The target was a CcdB family protein from Enterobacterales. Its site comprised an exposed strand, the flanking loops and a neighboring helical stretch.

Target sequence: MQYVVYRTKGKNPDFPLMVDITSDIIGRINRRLVIPLMPSERLNGSPIPKRLTPVLLLNGAEYVLMTHEAATVPHTALGEEFCNASYCKGVIKSAFNFLTDGID

Starting minibinder, 90 residues: NDSDVKLTAKFEIPDPKDEKKVPVIEVSSEDGSMAMGLEVKKDGSAIVGDQKVEIKKAKEVEKIVKKEIEKAKSLKDAKKIILEAVKKVN

Predicted complex (target, then binder):
């Protein structure tokens, strides 16, 4: 579901969480476009633009939206729902637009 | 530049006729570098960061938060401002 954050399935995933950004209008499709999330304490102050990789407060902890790592995954790669991040949709949209357009 | 970070709040308060939508508060920085927020559920409950609260008067919370959010420089500040606004209104 769009803007829902899921736990990543697998033994040792590169990213523990991912947010589905696939429009709900497209419906139930085999693959979902996702952006990974990484706990902010695991990042060492990378010089990546802050607008591209914003910090989101989710379930009481800070996560970096790894917009540069966006990918499509099979819907079966989405684990348990971690939270609904629809209240961050403006910043998530801005980050993805920045990735694709460079501005706005 | 942390000195350039300014937080704003956007409130989506639905038309009372639209019973399927709920109030949403999105707090974000103007430079797009950070966000948080909450959704006020139908039962009046919400989660602010990791704290569950009850929000009965979303428009009154909106007024206080819009005024105070300019003081925040971090998501921690924004969380405190929202929680204090809810406490003041309730």
């Amino acid at each position: 579901m769009q803007y829902v954050v899921y736990r990543t399935k697998g033994k040792n995933p590169d990213f523990p969480l991912m947010v589905d950004i696939t429009s709900d209008i497209i419906g139930r499709i085999n693959r979902r476009l996702v952006i990974p999330l990484m706990p902010s304490e695991r990042l060492n102050g990378s010089p990546i633009p802050k607008r591209l990789t914003p910090v989101l407060l989710l379930n009481g902890a800070e996560y970096v939206l790894m917009t540069h790592e966006a990918a499509t995954v099979p819907h079966t790669a989405l684990g348990e729902e971690f939270c609904n991040a629809s209240y961050c949709k403006g910043v998530i949209k801005s980050a993805f637009n920045f990735l694709t357009d460079g501005i706005d | 530049n942390d000195s350039d970070v300014k937080l704003t709040a956007k409130f989506e308060i639905p038309d009372p006729k639209d019973e399927k939508k709920v109030p949403v508060i999105e707090v974000s920085s103007e430079d797009g570098s950070m966000a948080m927020g909450l959704e006020v559920k139908k039962d009046g409950s919400a989660i602010v960061g990791d704290q569950k609260v009850e929000i009965k008067k979303a428009k009154e919370v909106e007024k206080i938060v819009k005024k105070e959010i300019e003081k925040a420089k971090s998501l921690k500040d924004a969380k405190k401002i929202i929680l204090e606004a809810v406490k003041k209104v309730n």

All structures and binding outcomes here were computed predictions, and none was measured in an assay.

In the starting model, binder S33 and A35 made backbone hydrogen bonds to target V55, A35 made another to L57, and binder G49 bonded to the backbone of target G60. Binder M34, M36 and L75 covered the target strand's hydrophobic side chains, while V24 and E26 lay against target Y87. Binder D2 and E12 formed salt bridges with target K50 and K89, respectively. All substitutions were in the binder.

In silico, V to W at position 24, S to Q at position 33 and G to F at position 37 together lowered affinity sharply. Binder V24 and G37 had both bordered target Y87, so two new aromatic rings may have crowded it. The mutant could not be placed reliably, and no single cause emerged.

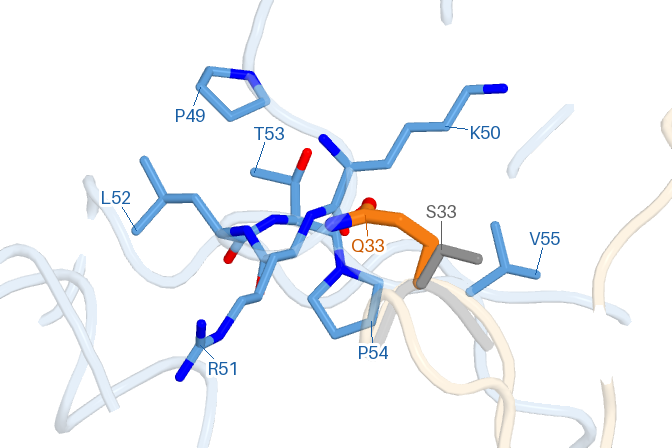
S to Q at position 33, overlaid on the earlier pose near target K50 and V55, with the old side chain gray, the new one orange and target residues blue. Here and below, any dashes link polar atoms that lie close in one sampled model; the discussion ignores those that don't recur across predictions.

Taken on its own, D to E at position 31 appeared to disfavor predicted binding strongly. Binder D31, in a loop, had only grazed target R51, and the mutant had no dependable docking position. With the charge preserved and just one methylene added, that faint contact did not explain the loss.

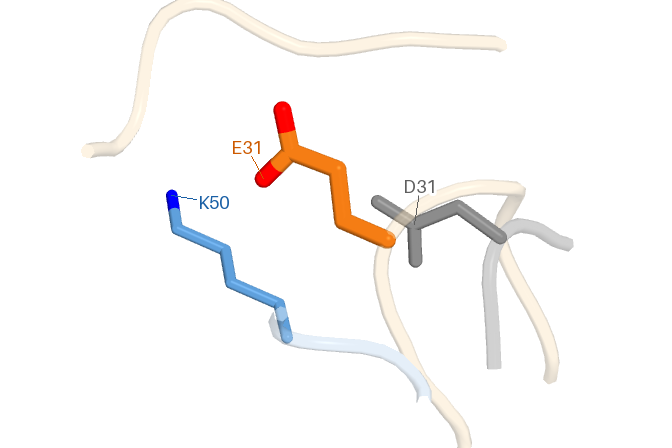
D to E at position 31, overlaid on the earlier pose beside target K50.

The next mutant combined G to D at position 32, M to F at position 36 and G to A at position 37: predicted binding worsened greatly. Binder G32 had skimmed target K50, R51, P54 and V91, while M36 had rested on L57. No clear complex formed, perhaps because the enlarged strand residues fitted poorly.

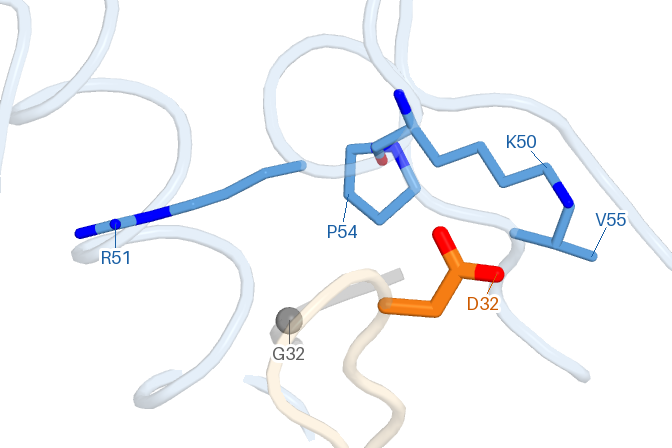
G to D at position 32, overlaid on the earlier pose near target K50, R51 and P54.

Carrying D to N at position 15, M to V at position 34 and M to F at position 36, the binder was predicted to bind far worse than the working design. Binder D15 had no lasting contact, but the methionines had covered target V55 and L57. Their flexibility may have mattered, though the mutant's placement was too uncertain to tell.

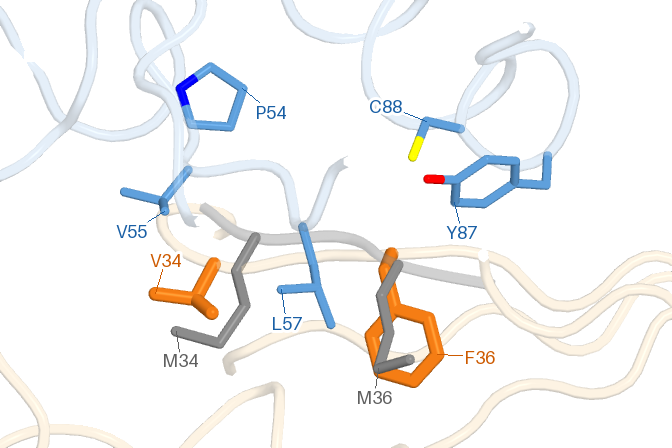
M to F at position 36 and M to V at position 34, with target V55 and L57.

Introducing L to F at position 38 increased predicted affinity, and this mutant became the working design. Both residues, on the binder's third strand, only brushed target Y87, so the contacts did not explain the gain. The ring may have improved packing within the binder.

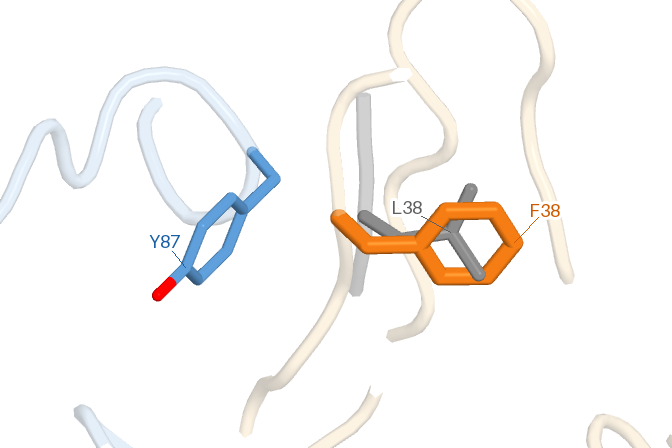
L to F at position 38, beside target Y87.

Computationally, the binder carrying I to M at position 25, V to I at position 27 and G to M at position 32 bound better than the working design, and all three were kept. Binder M25 grazed target Y87 as I25 had, and position 27 now did too. In the loop, M32 replaced glycine's glancing contacts with packing against target G90, V91 and S94. A flexible hydrophobic chain covering that helix was a plausible cause, though it was not tested alone.

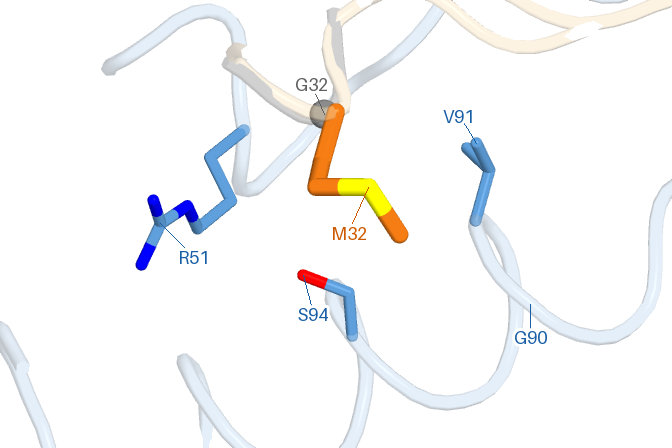
G to M at position 32, with target G90, V91 and S94.

In silico, M to I at position 34, A to Y at position 35 and G to M at position 37 greatly reduced affinity. Binder M34 and G37 had only light contacts by then, but A35 nestled against target C88 and V91 while pairing with the target strand. Tyrosine was probably too large there, although no trustworthy complex was available to confirm it.

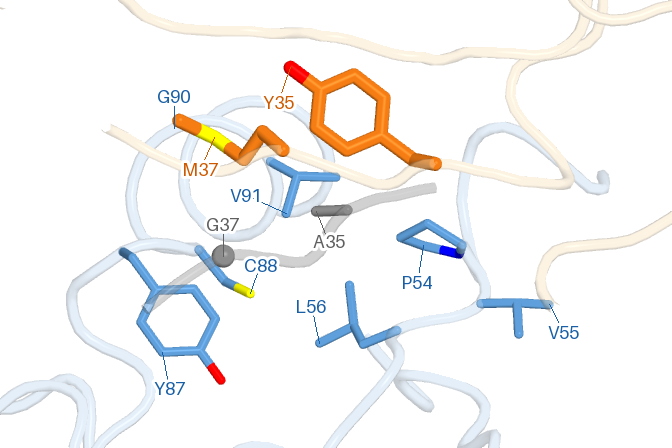
A to Y at position 35 and G to M at position 37, with target Y87, C88 and V91.

By itself, V to P at position 22 appeared neutral for predicted binding and was not kept. Neither loop residue held a steady target contact. Binder L75 picked up packing against target V55, without evident benefit.

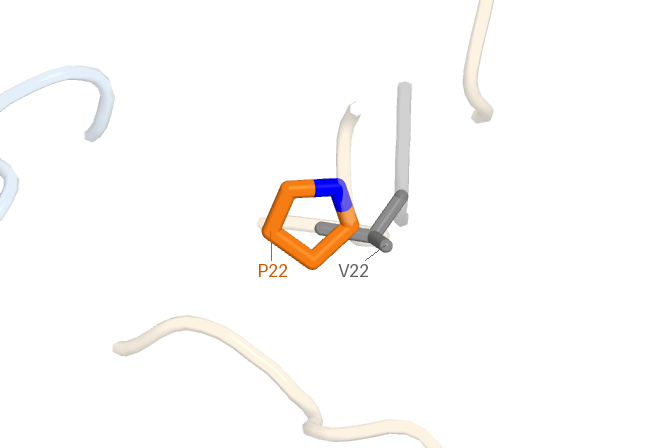
V to P at position 22, with no target residue near enough to draw.

Another mutant joined V to I at position 24, M to L at position 34 and D to H at position 50: modelled binding deteriorated severely. Binder V24 had leaned on target Y87 and binder D50 on target G60, with M34 only loosely engaged. Larger residues may have disturbed those two close contacts, but the new arrangement was unresolved.

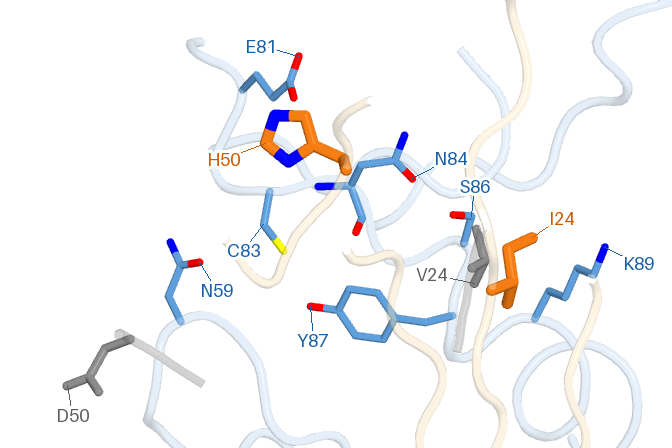
D to H at position 50 and V to I at position 24, overlaid on the earlier pose near target N59 and Y87.

Carrying L to F at position 7, M to L at position 34 and E to K at position 54, the binder was predicted to bind better, and all three entered the working design. Binder positions 7 and 54 had no steady target contact before or after. Binder L34 settled against target P49, as did S33, and binder L75 reached target E62. Leucine plausibly suited the nonpolar proline ring, and its presence here suggested that the preceding loss involved the accompanying substitutions.

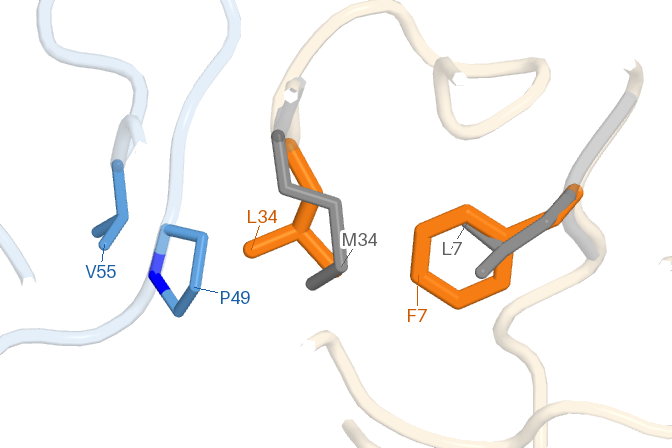
M to L at position 34 and L to F at position 7, with target P49 and V55.

Introducing M to I at position 36, F to W at position 38 and E to F at position 39 decreased predicted affinity steeply. These third-strand residues had met target L57, Y87 (faintly) and N84, respectively. The mutant found no convincing orientation, possibly because of added bulk or because phenylalanine suited the polar N84 less than glutamate did.

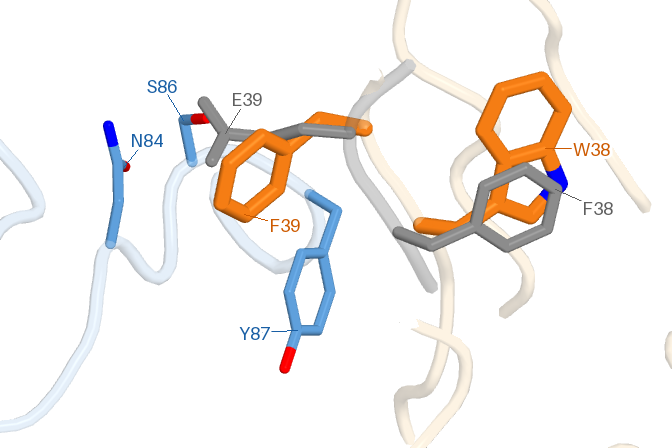
E to F at position 39 and F to W at position 38, with target N84, S86 and Y87.

Computationally, the binder carrying T to S at position 8 bound comparably to the working design, which was left unchanged. This first-strand position made no persistent target contact with or without threonine's methyl group.

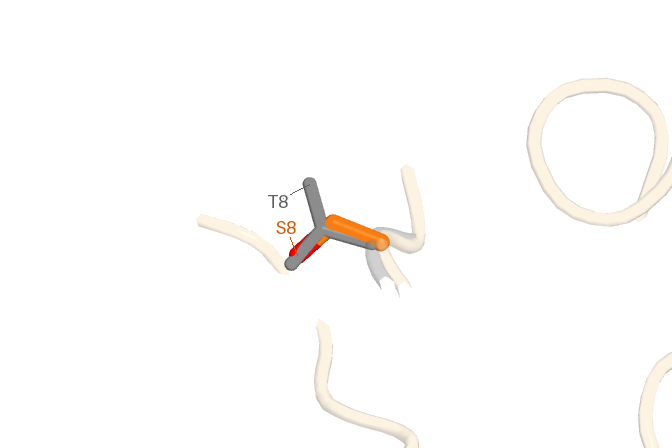
T to S at position 8, with no target residue within drawing range.

In silico, E to G at position 39, G to N at position 49 and D to T at position 50 cut affinity heavily. Glycine removed the side chain that had met target N84, and the other two substitutions altered the loop holding target G60. That loop may have needed glycine's backbone freedom at position 49, but the new contacts could not be established.

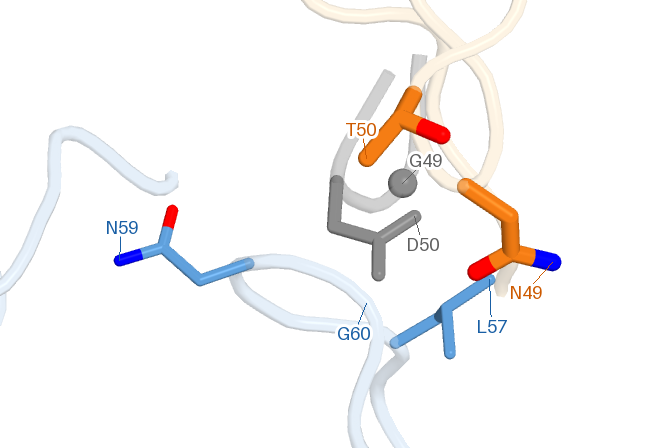
G to N at position 49 and D to T at position 50, with target L57, N59 and G60.

Taken alone, A to F at position 58 appeared to leave predicted binding about the same and was not adopted. Neither side chain, on the binder's first helix, engaged the target consistently.

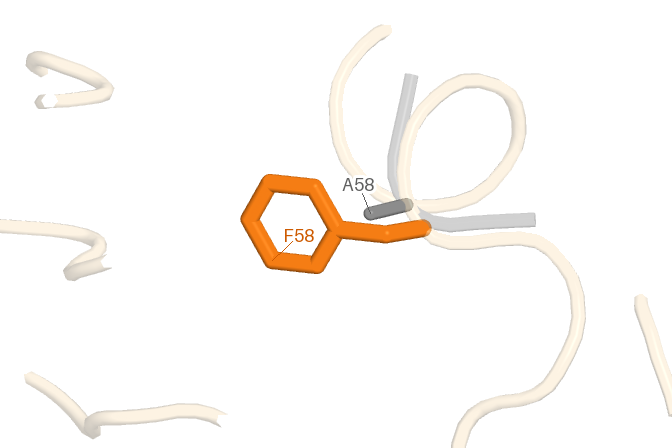
A to F at position 58, with no target residue close enough to show.

Next came M to F at position 36, G to N at position 49 and D to P at position 50: computed binding fell far below that of the working design. The original residues had held target L57 and G60, whereas the mutant had no well-defined placement. Proline may have distorted the binder loop, though both companion substitutions had also appeared in earlier large losses.

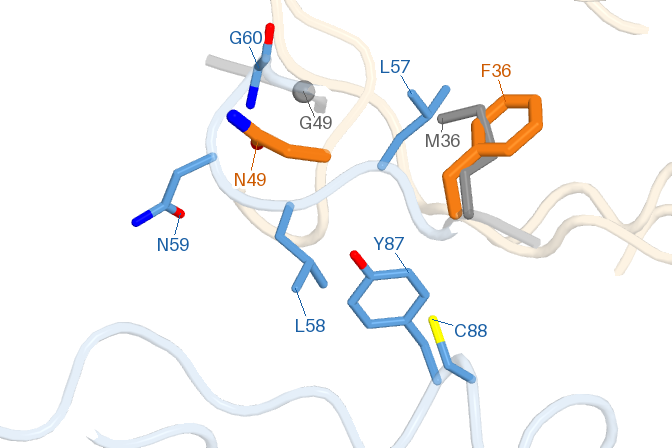
G to N at position 49 and M to F at position 36, with target L57 and G60.

Carrying M to L at position 36, G to W at position 37 and D to L at position 50, the binder was expected to bind far worse than the working design. The replaced residues had adjoined target L57, Y87 and G60, respectively, and no credible complex emerged. Tryptophan may have lacked room beside Y87, consistent with losses in every mutant that enlarged binder G37.

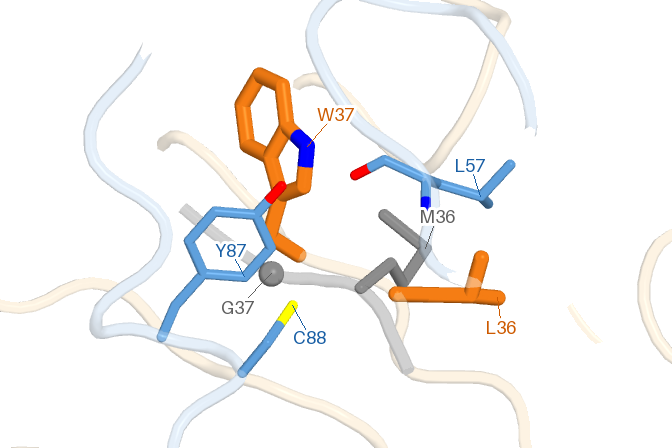
G to W at position 37 and M to L at position 36, with target L57, Y87 and C88.

The best design overall carried seven substitutions, giving F7, M25, I27, M32, L34, F38 and K54. It was predicted to bind far better than the start, through a confidently modelled interface.

Final sequence: NDSDVKFTAKFEIPDPKDEKKVPVMEISSEDMSLAMGFEVKKDGSAIVGDQKVKIKKAKEVEKIVKKEIEKAKSLKDAKKIILEAVKKVN

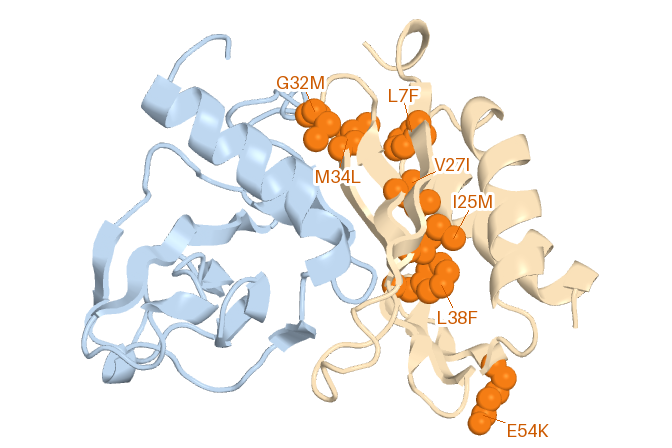
The whole final complex, with the target pale blue, the binder pale orange and side chains differing from the start as orange spheres.

The predictions favored a binder that paired its backbone with target V55 and L57 through S33 and A35, with the small alanine tucked against target C88 and V91. Around that pairing they favored hydrophobic side chains: binder M32 on target G90, V91 and S94, L34 on P49, M36 on L57, and L75 on V55 and E62. Binder glutamates lined the helical side, with E12 forming a salt bridge to target K89, E26 lying against Y87 and K89, and E39 meeting N84. Binder G49 and D50 held target G60. Phenylalanine at position 38 was the only gain isolated to one substitution, despite its minimal contact.

The predictions disfavored lengthening binder D31 to glutamate, and every combination that enlarged A35 or G37 or replaced V24, S33, M36, E39, G49 or D50. Because those combinations changed several residues at once, they marked positions to treat cautiously without proving each one essential.